# Designing a minibinder against Nucleolar protein 8

The target is Nucleolar protein 8: MKVNRETKRLYVGGLSQDISVADLQNQFSRFGEVSDVEIITRKDDQGNPQKVFAYINISVAEADLKKCMSVLNKTKWKGGTLQIQLAKESFLHRRIWIIKT

The starting minibinder is: GPKIEIEIKNVSVNEMFRLAKIAKYAGGSKAKEITVIAEPDPDGDGWDYEVTFFHENGSTIKITAWSKMSPEDFLKKLLSVL

All structures and changes in binding described here are computed predictions, not measurements.

## Variant 1

Problem: What does p.Trp66Tyr do in the binder's fourth strand?

Solution: The predicted effect is negative. Trp66 rests against the target's Arg42, perhaps using its broad ring to support that long, charged side chain. Tyrosine yields no reliable pose, so its contacts cannot be compared. The starting sequence remains the working design.

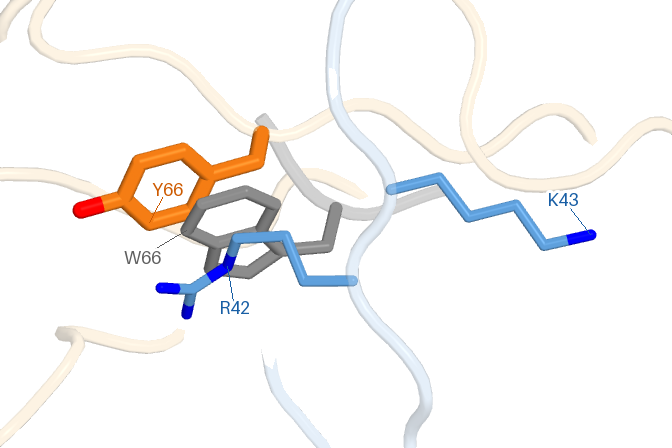
The edit p.Trp66Tyr near target Arg42 and Lys43, with the old side chain gray, the new one orange and target residues blue. These views use one predicted model apiece and draw its polar contacts as dashes; only those that persist from model to model count as bonds in the text.

## Variant 2

Problem: Does p.Val36Leu, in the second strand, make a difference?

Solution: It is predicted to be neutral. Both residues form backbone hydrogen bonds with the target's Trp97 and lie against its side chain. Either hydrophobic shape apparently serves, and valine stays.

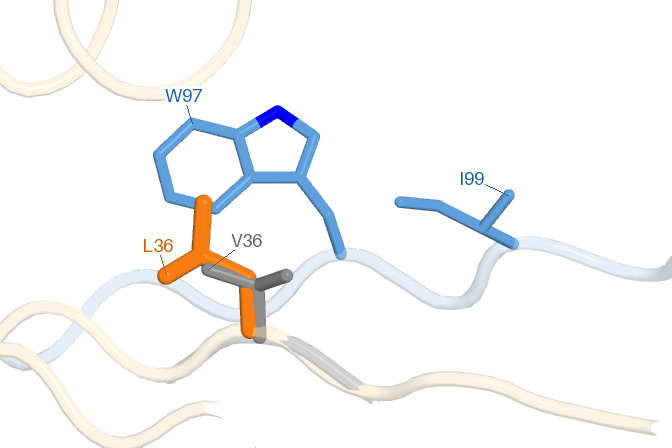
The edit p.Val36Leu beside target Trp97 and Ile99.

## Variant 3

Problem: How does the neighboring edit p.Thr35Ile fare?

Solution: The modelled interaction gets stronger, and the edit joins the working design. Threonine grazes the target's Trp97 and Ile98, while isoleucine also brushes Ile96. It keeps the β-branching that suits strands but replaces a hydroxyl with hydrocarbon, plausibly a better match for these nonpolar neighbors. Elsewhere, binder Pro40 settles against target Ser90, Leu92 and Arg94.

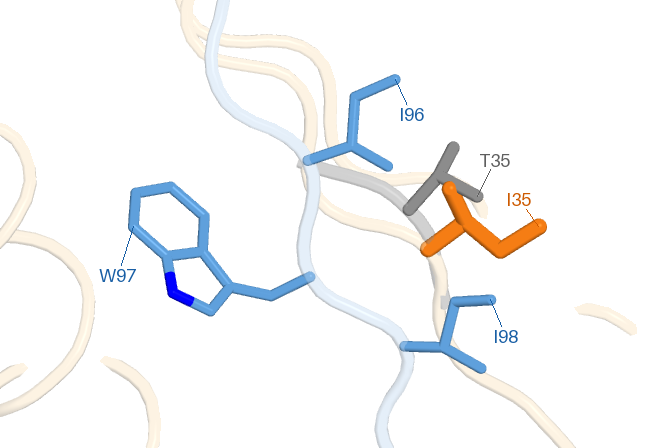
The edit p.Thr35Ile beside target Ile96, Trp97 and Ile98.

## Variant 4

Problem: What follows from p.Glu33Gln, earlier in the same strand?

Solution: The variant comes out behind in the prediction. Glu33 lies against the target's Ile98 and Lys100 and forms a salt bridge with the lysine. Glutamine, similar in size but uncharged, keeps only the Ile98 contact. The negative charge appears to matter, so glutamate stays.

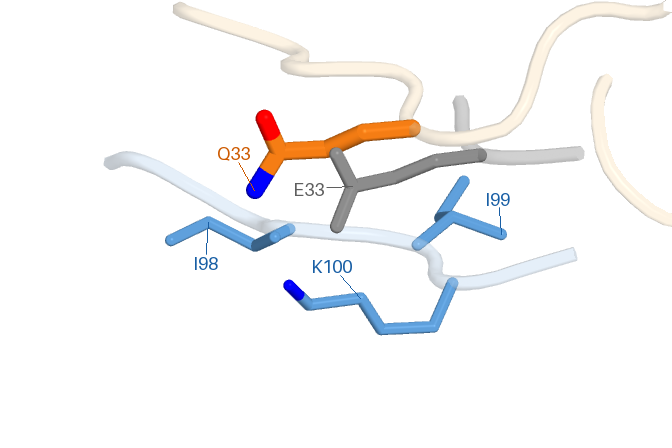
The edit p.Glu33Gln near target Ile98, Ile99 and Lys100.

## Variant 5

Problem: What is the effect of p.Ser12Ala, just before the first helix?

Solution: The calculation disfavors it, and serine is kept. Ser12 hydrogen-bonds to the backbone of the target's Asp45. Alanine has no hydroxyl and only skims the loop from Asp44 to Gly47, which probably leaves that loop less securely held.

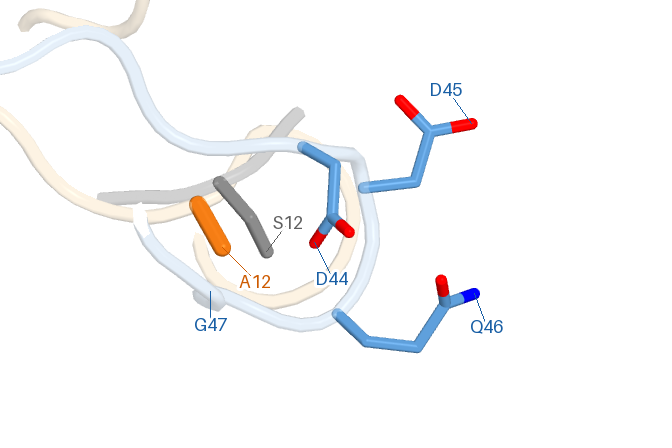
The edit p.Ser12Ala beside target Asp44, Asp45, Gln46 and Gly47.

## Variant 6

Problem: How does p.Lys32Arg, at the start of the second strand, compare?

Solution: It is predicted to be deleterious, so lysine remains. Both residues hydrogen-bond through their backbone to the target's Thr101, and both are positive. These local contacts do not explain the result. Binder Pro40 loses its packing around target Ser90, though that may be incidental.

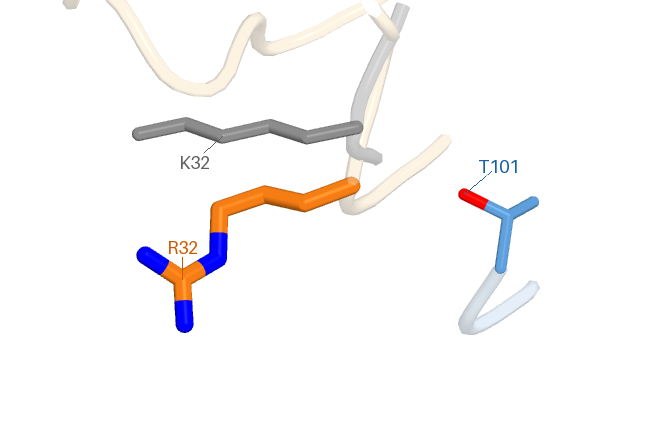
The edit p.Lys32Arg next to target Thr101.

## Variant 7

Problem: What does p.Trp66Tyr do now that the binder carries Ile35?

Solution: The modelled interaction gets weaker, and tryptophan stays. Tyrosine does rest on the target's Arg42, but binder Asn10, Ser12 and Val13 lose contacts with target Lys43 and Asp45. The larger tryptophan ring may help position that whole target segment.

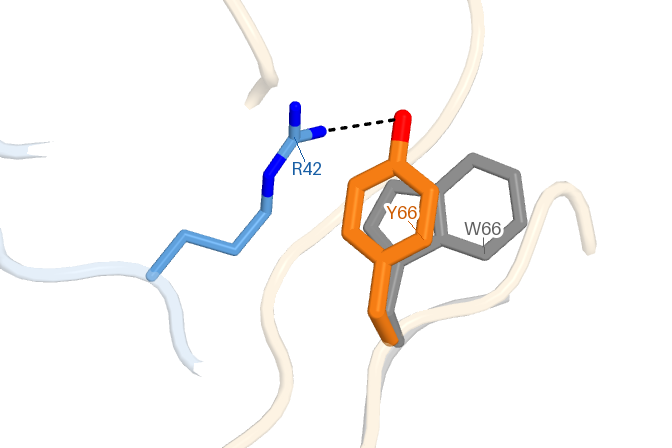
The edit p.Trp66Tyr near target Arg42, with the old binder laid onto the new pose.

## Variant 8

Problem: What comes of p.Asp41Asn, in the loop after the second strand?

Solution: The predicted effect is negative, and the edit is dropped. Asp41 forms a salt bridge with the target's Arg42. Asparagine instead hydrogen-bonds to and leans on target Tyr11. The amide may draw the loop into a less suitable arrangement, though this variant cannot separate that from the loss of charge.

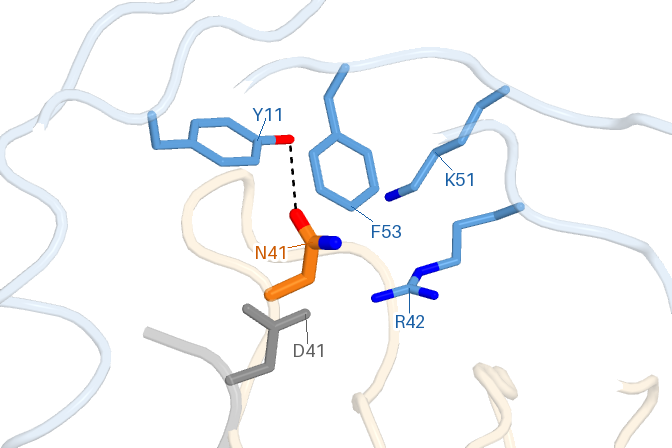
The edit p.Asp41Asn among target Tyr11, Arg42, Lys51 and Phe53.

## Variant 9

Problem: How does the second strand respond to p.Ile37Thr?

Solution: This variant is disfavored by the calculation. Ile37 sits against the target's Ile96, and threonine touches both Ile96 and Arg94. Despite the added neighbor, a smaller, polar side chain probably covers the hydrophobic Ile96 less well. Isoleucine is retained.

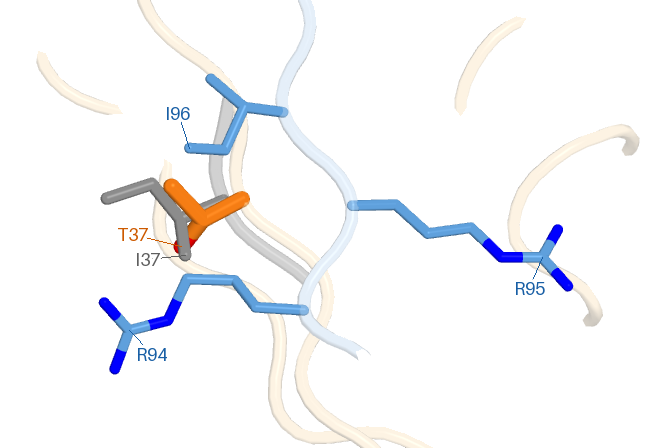
The edit p.Ile37Thr beside target Arg94, Arg95 and Ile96.

## Variant 10

Problem: What happens with p.Ile35Met?

Solution: Methionine comes out behind in the prediction, so isoleucine stays. It presses on the target's Ile98, whereas isoleucine only brushes Ile96, Trp97 and Ile98. Closer contact evidently is not enough, and a flexible chain without β-branching may support the strand less well.

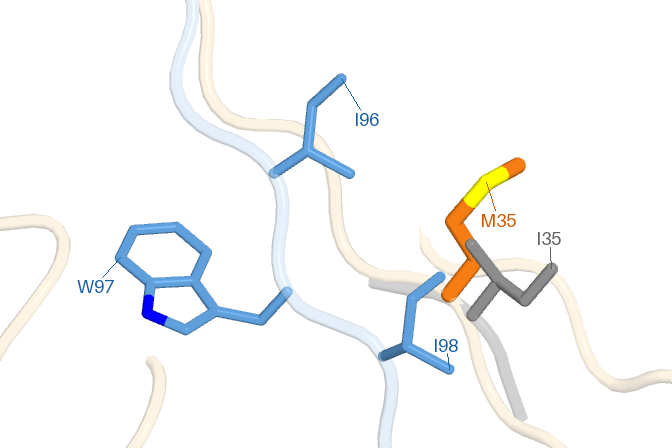
The edit p.Ile35Met beside target Ile96, Trp97 and Ile98.

## Variant 11

Problem: What does p.Pro42Arg do in the loop after the second strand?

Solution: The prediction is essentially unchanged, and proline is kept. It lies against the target's Lys88, Glu89 and Ser90, while arginine rests on target Tyr11 and hydrogen-bonds to Gln85. One set of contacts seems to compensate for the other.

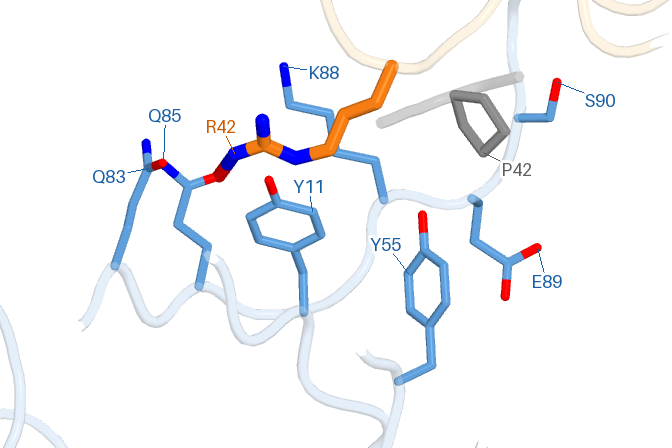
The edit p.Pro42Arg near target Tyr11, Gln85, Lys88, Glu89 and Ser90.

## Variant 12

Problem: How does p.Lys24His, in the first helix, fare?

Solution: It is predicted to be beneficial and enters the working design. Lysine hardly reaches the target's Thr101, whereas histidine packs against it, perhaps because a compact ring offers a firmer surface. Hydrogen bonds also shift: binder Val13 and Asn14 gain them with target Asp45, while Asn10 and Ser12 lose theirs to the target. The benefit may therefore not be purely local.

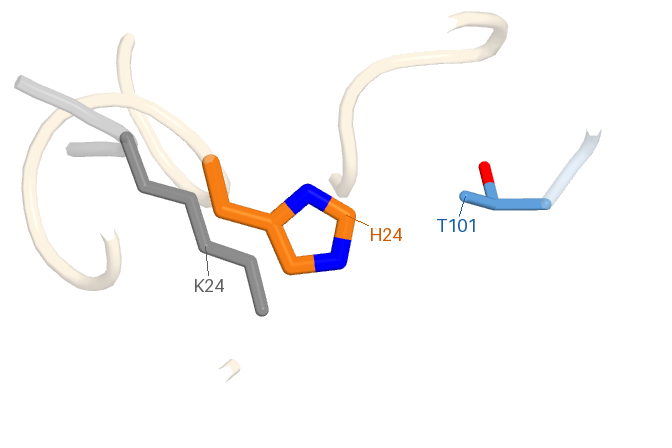
The edit p.Lys24His next to target Thr101.

## Variant 13

Problem: What is the effect of an aromatic ring in the second strand, p.Ile35Tyr?

Solution: The modelled interaction gets much weaker, and the edit is discarded. Tyrosine replaces isoleucine's light touches with packing on the target's Ile98, while binder Glu33 loses its contact with that residue. The ring may crowd its neighbor. Together with threonine and methionine, this suggests a preference for a compact, β-branched hydrophobe.

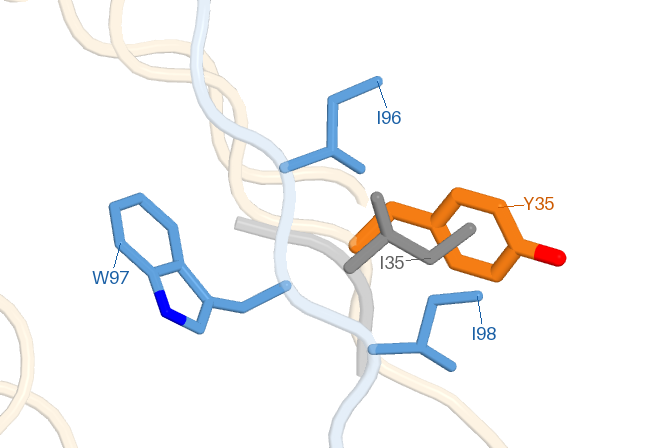
The edit p.Ile35Tyr beside target Ile96, Trp97 and Ile98.

## Variant 14

Problem: What follows from p.Val13His, at the start of the first helix?

Solution: The predicted effect is strongly negative. The backbone of Val13 hydrogen-bonds to the target's Asp45. Histidine makes no lasting target contact, and binder Asn14 also loses its bond to Asp45. The bulkier ring may keep the helix from meeting this loop, so valine stays.

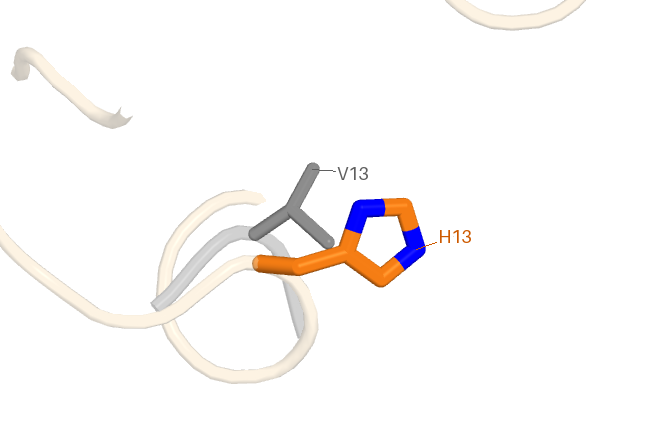
The edit p.Val13His, with the old binder laid onto the new pose and no target residue close enough to draw.

## Variant 15

Problem: What does a charge reversal in the second helix, p.Lys76Asp, do?

Solution: The variant comes out far behind in the prediction, and lysine remains. Neither residue touches the target consistently, so direct contacts offer no explanation. Aspartate is a poor helix former and might unsettle the helix whose Leu75 and Leu79 meet target Trp97 and Ile99 in the starting model.

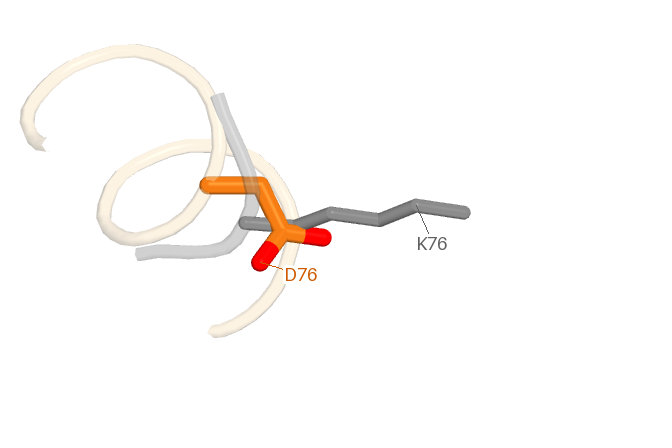
The edit p.Lys76Asp, with no target residue close enough to draw.

## Variant 16

Problem: How does p.Ala31Ser, just before the second strand, compare?

Solution: The calculation strongly disfavors it, and alanine is kept. Both residues make a backbone hydrogen bond to the target's Thr101, which leaves the large difference unexplained. The added hydroxyl might disturb the binder's own loop.

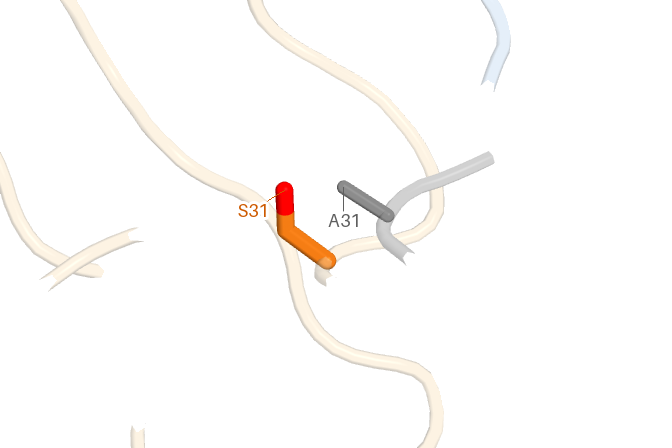
The edit p.Ala31Ser, with no target residue close enough to draw.

## Variant 17

Problem: What comes of p.Lys68Leu, in the loop before the second helix?

Solution: Leucine is predicted to be strongly deleterious, so lysine stays. Lys68 only grazes the target's Gln50, and the variant gives no dependable pose to inspect. A hydrophobic side chain may suit this loop poorly, but the cause is uncertain.

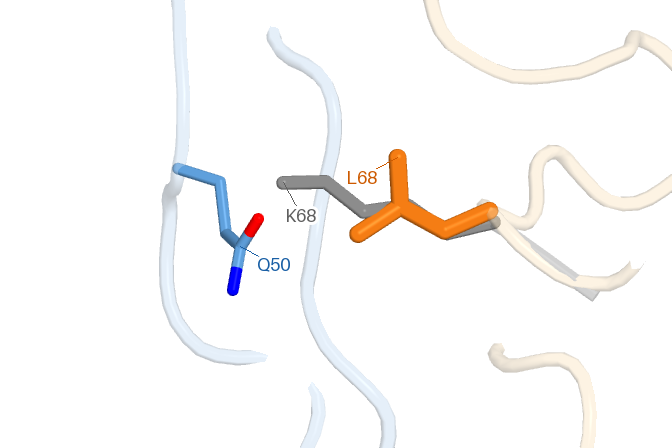
The edit p.Lys68Leu near target Gln50.

## Variant 18

Problem: What does p.Asp41Ala do in the loop after the second strand?

Solution: The predicted effect is positive, and the edit is carried forward. Asp41 at this stage forms salt bridges with the target's Arg42 and Lys51 and lies against Lys51 and Phe53. Alanine merely brushes Arg42, yet binder Asn10 and Ser12 regain their hydrogen bonds to the target. Since asparagine is disfavored, removing charge seems insufficient. A small, nonpolar side chain may let the surrounding loops settle.

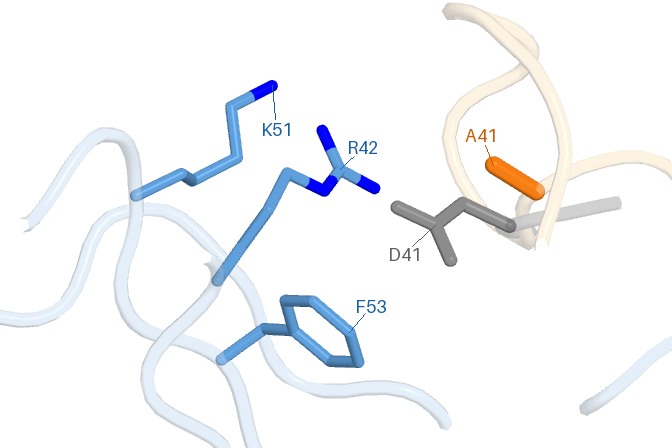
The edit p.Asp41Ala near target Arg42, Lys51 and Phe53.

## Variant 19

Problem: How does the second strand respond to p.Ala38Gly?

Solution: The modelled interaction gets weaker, and alanine remains. Both residues pair through the backbone with the target's Arg95, but only alanine has a methyl group to set against target Trp97. Glycine loses that contact and may also loosen the strand.

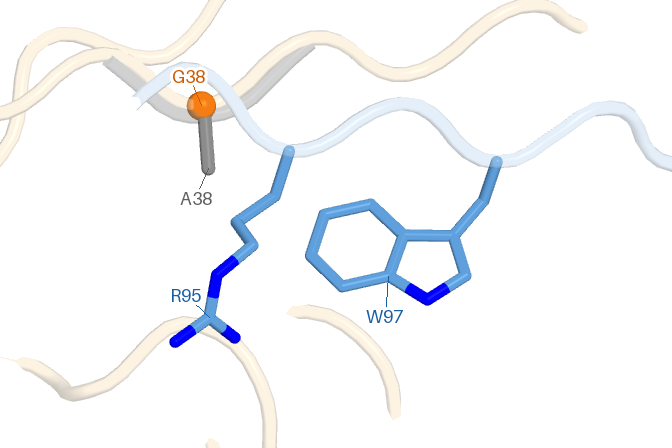
The edit p.Ala38Gly beside target Arg95 and Trp97.

## What the target wants

The best design carries p.Lys24His + p.Thr35Ile + p.Asp41Ala and comes out far ahead of the start in the prediction, with a confidently modelled interface.

Its sequence is: GPKIEIEIKNVSVNEMFRLAKIAHYAGGSKAKEIIVIAEPAPDGDGWDYEVTFFHENGSTIKITAWSKMSPEDFLKKLLSVL

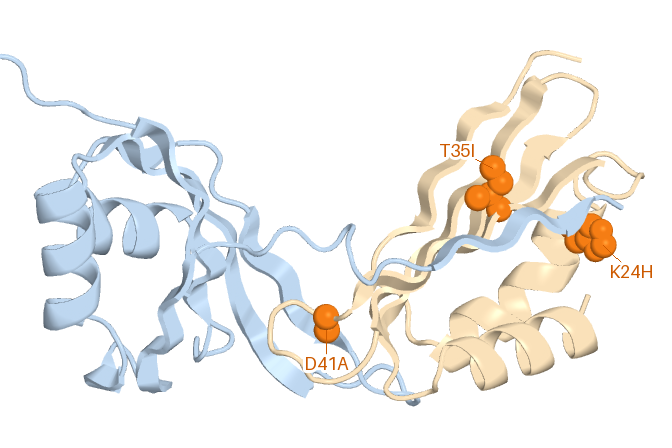
The final complex, with the target pale blue, the binder pale orange and the side chains changed from the start as orange spheres.

The predictions favor a binder strand paired with the target's C-terminal stretch, Arg95 to Thr101, through the backbones of binder residues 32, 34, 36 and 38. Along it they favor isoleucine at 35 and 37, valine or leucine at 36, and alanine over glycine at 38. Binder Pro71, Leu75 and Leu79 cover target Trp97 and Ile99. Acidic side chains meet the flanking positive charges: Glu33 with target Lys100, and the untested Glu39 and Glu72 with target Arg94 and Arg95.

Around target residues 41 to 45, the models use binder Asn10 and Asn14 for hydrogen bonds and favor a hydroxyl at 12, valine at 13 and tryptophan at 66. They also prefer alanine at binder position 41 and histidine at 24, although neither makes a firm contact in the final model.

The calculations disfavor long or aromatic side chains at 35, histidine at 13, and loss of the charge at 33. They also favor leaving binder Ala31, Lys32, Lys68 and Lys76 in place, a reminder that a side chain can matter with little or no target contact.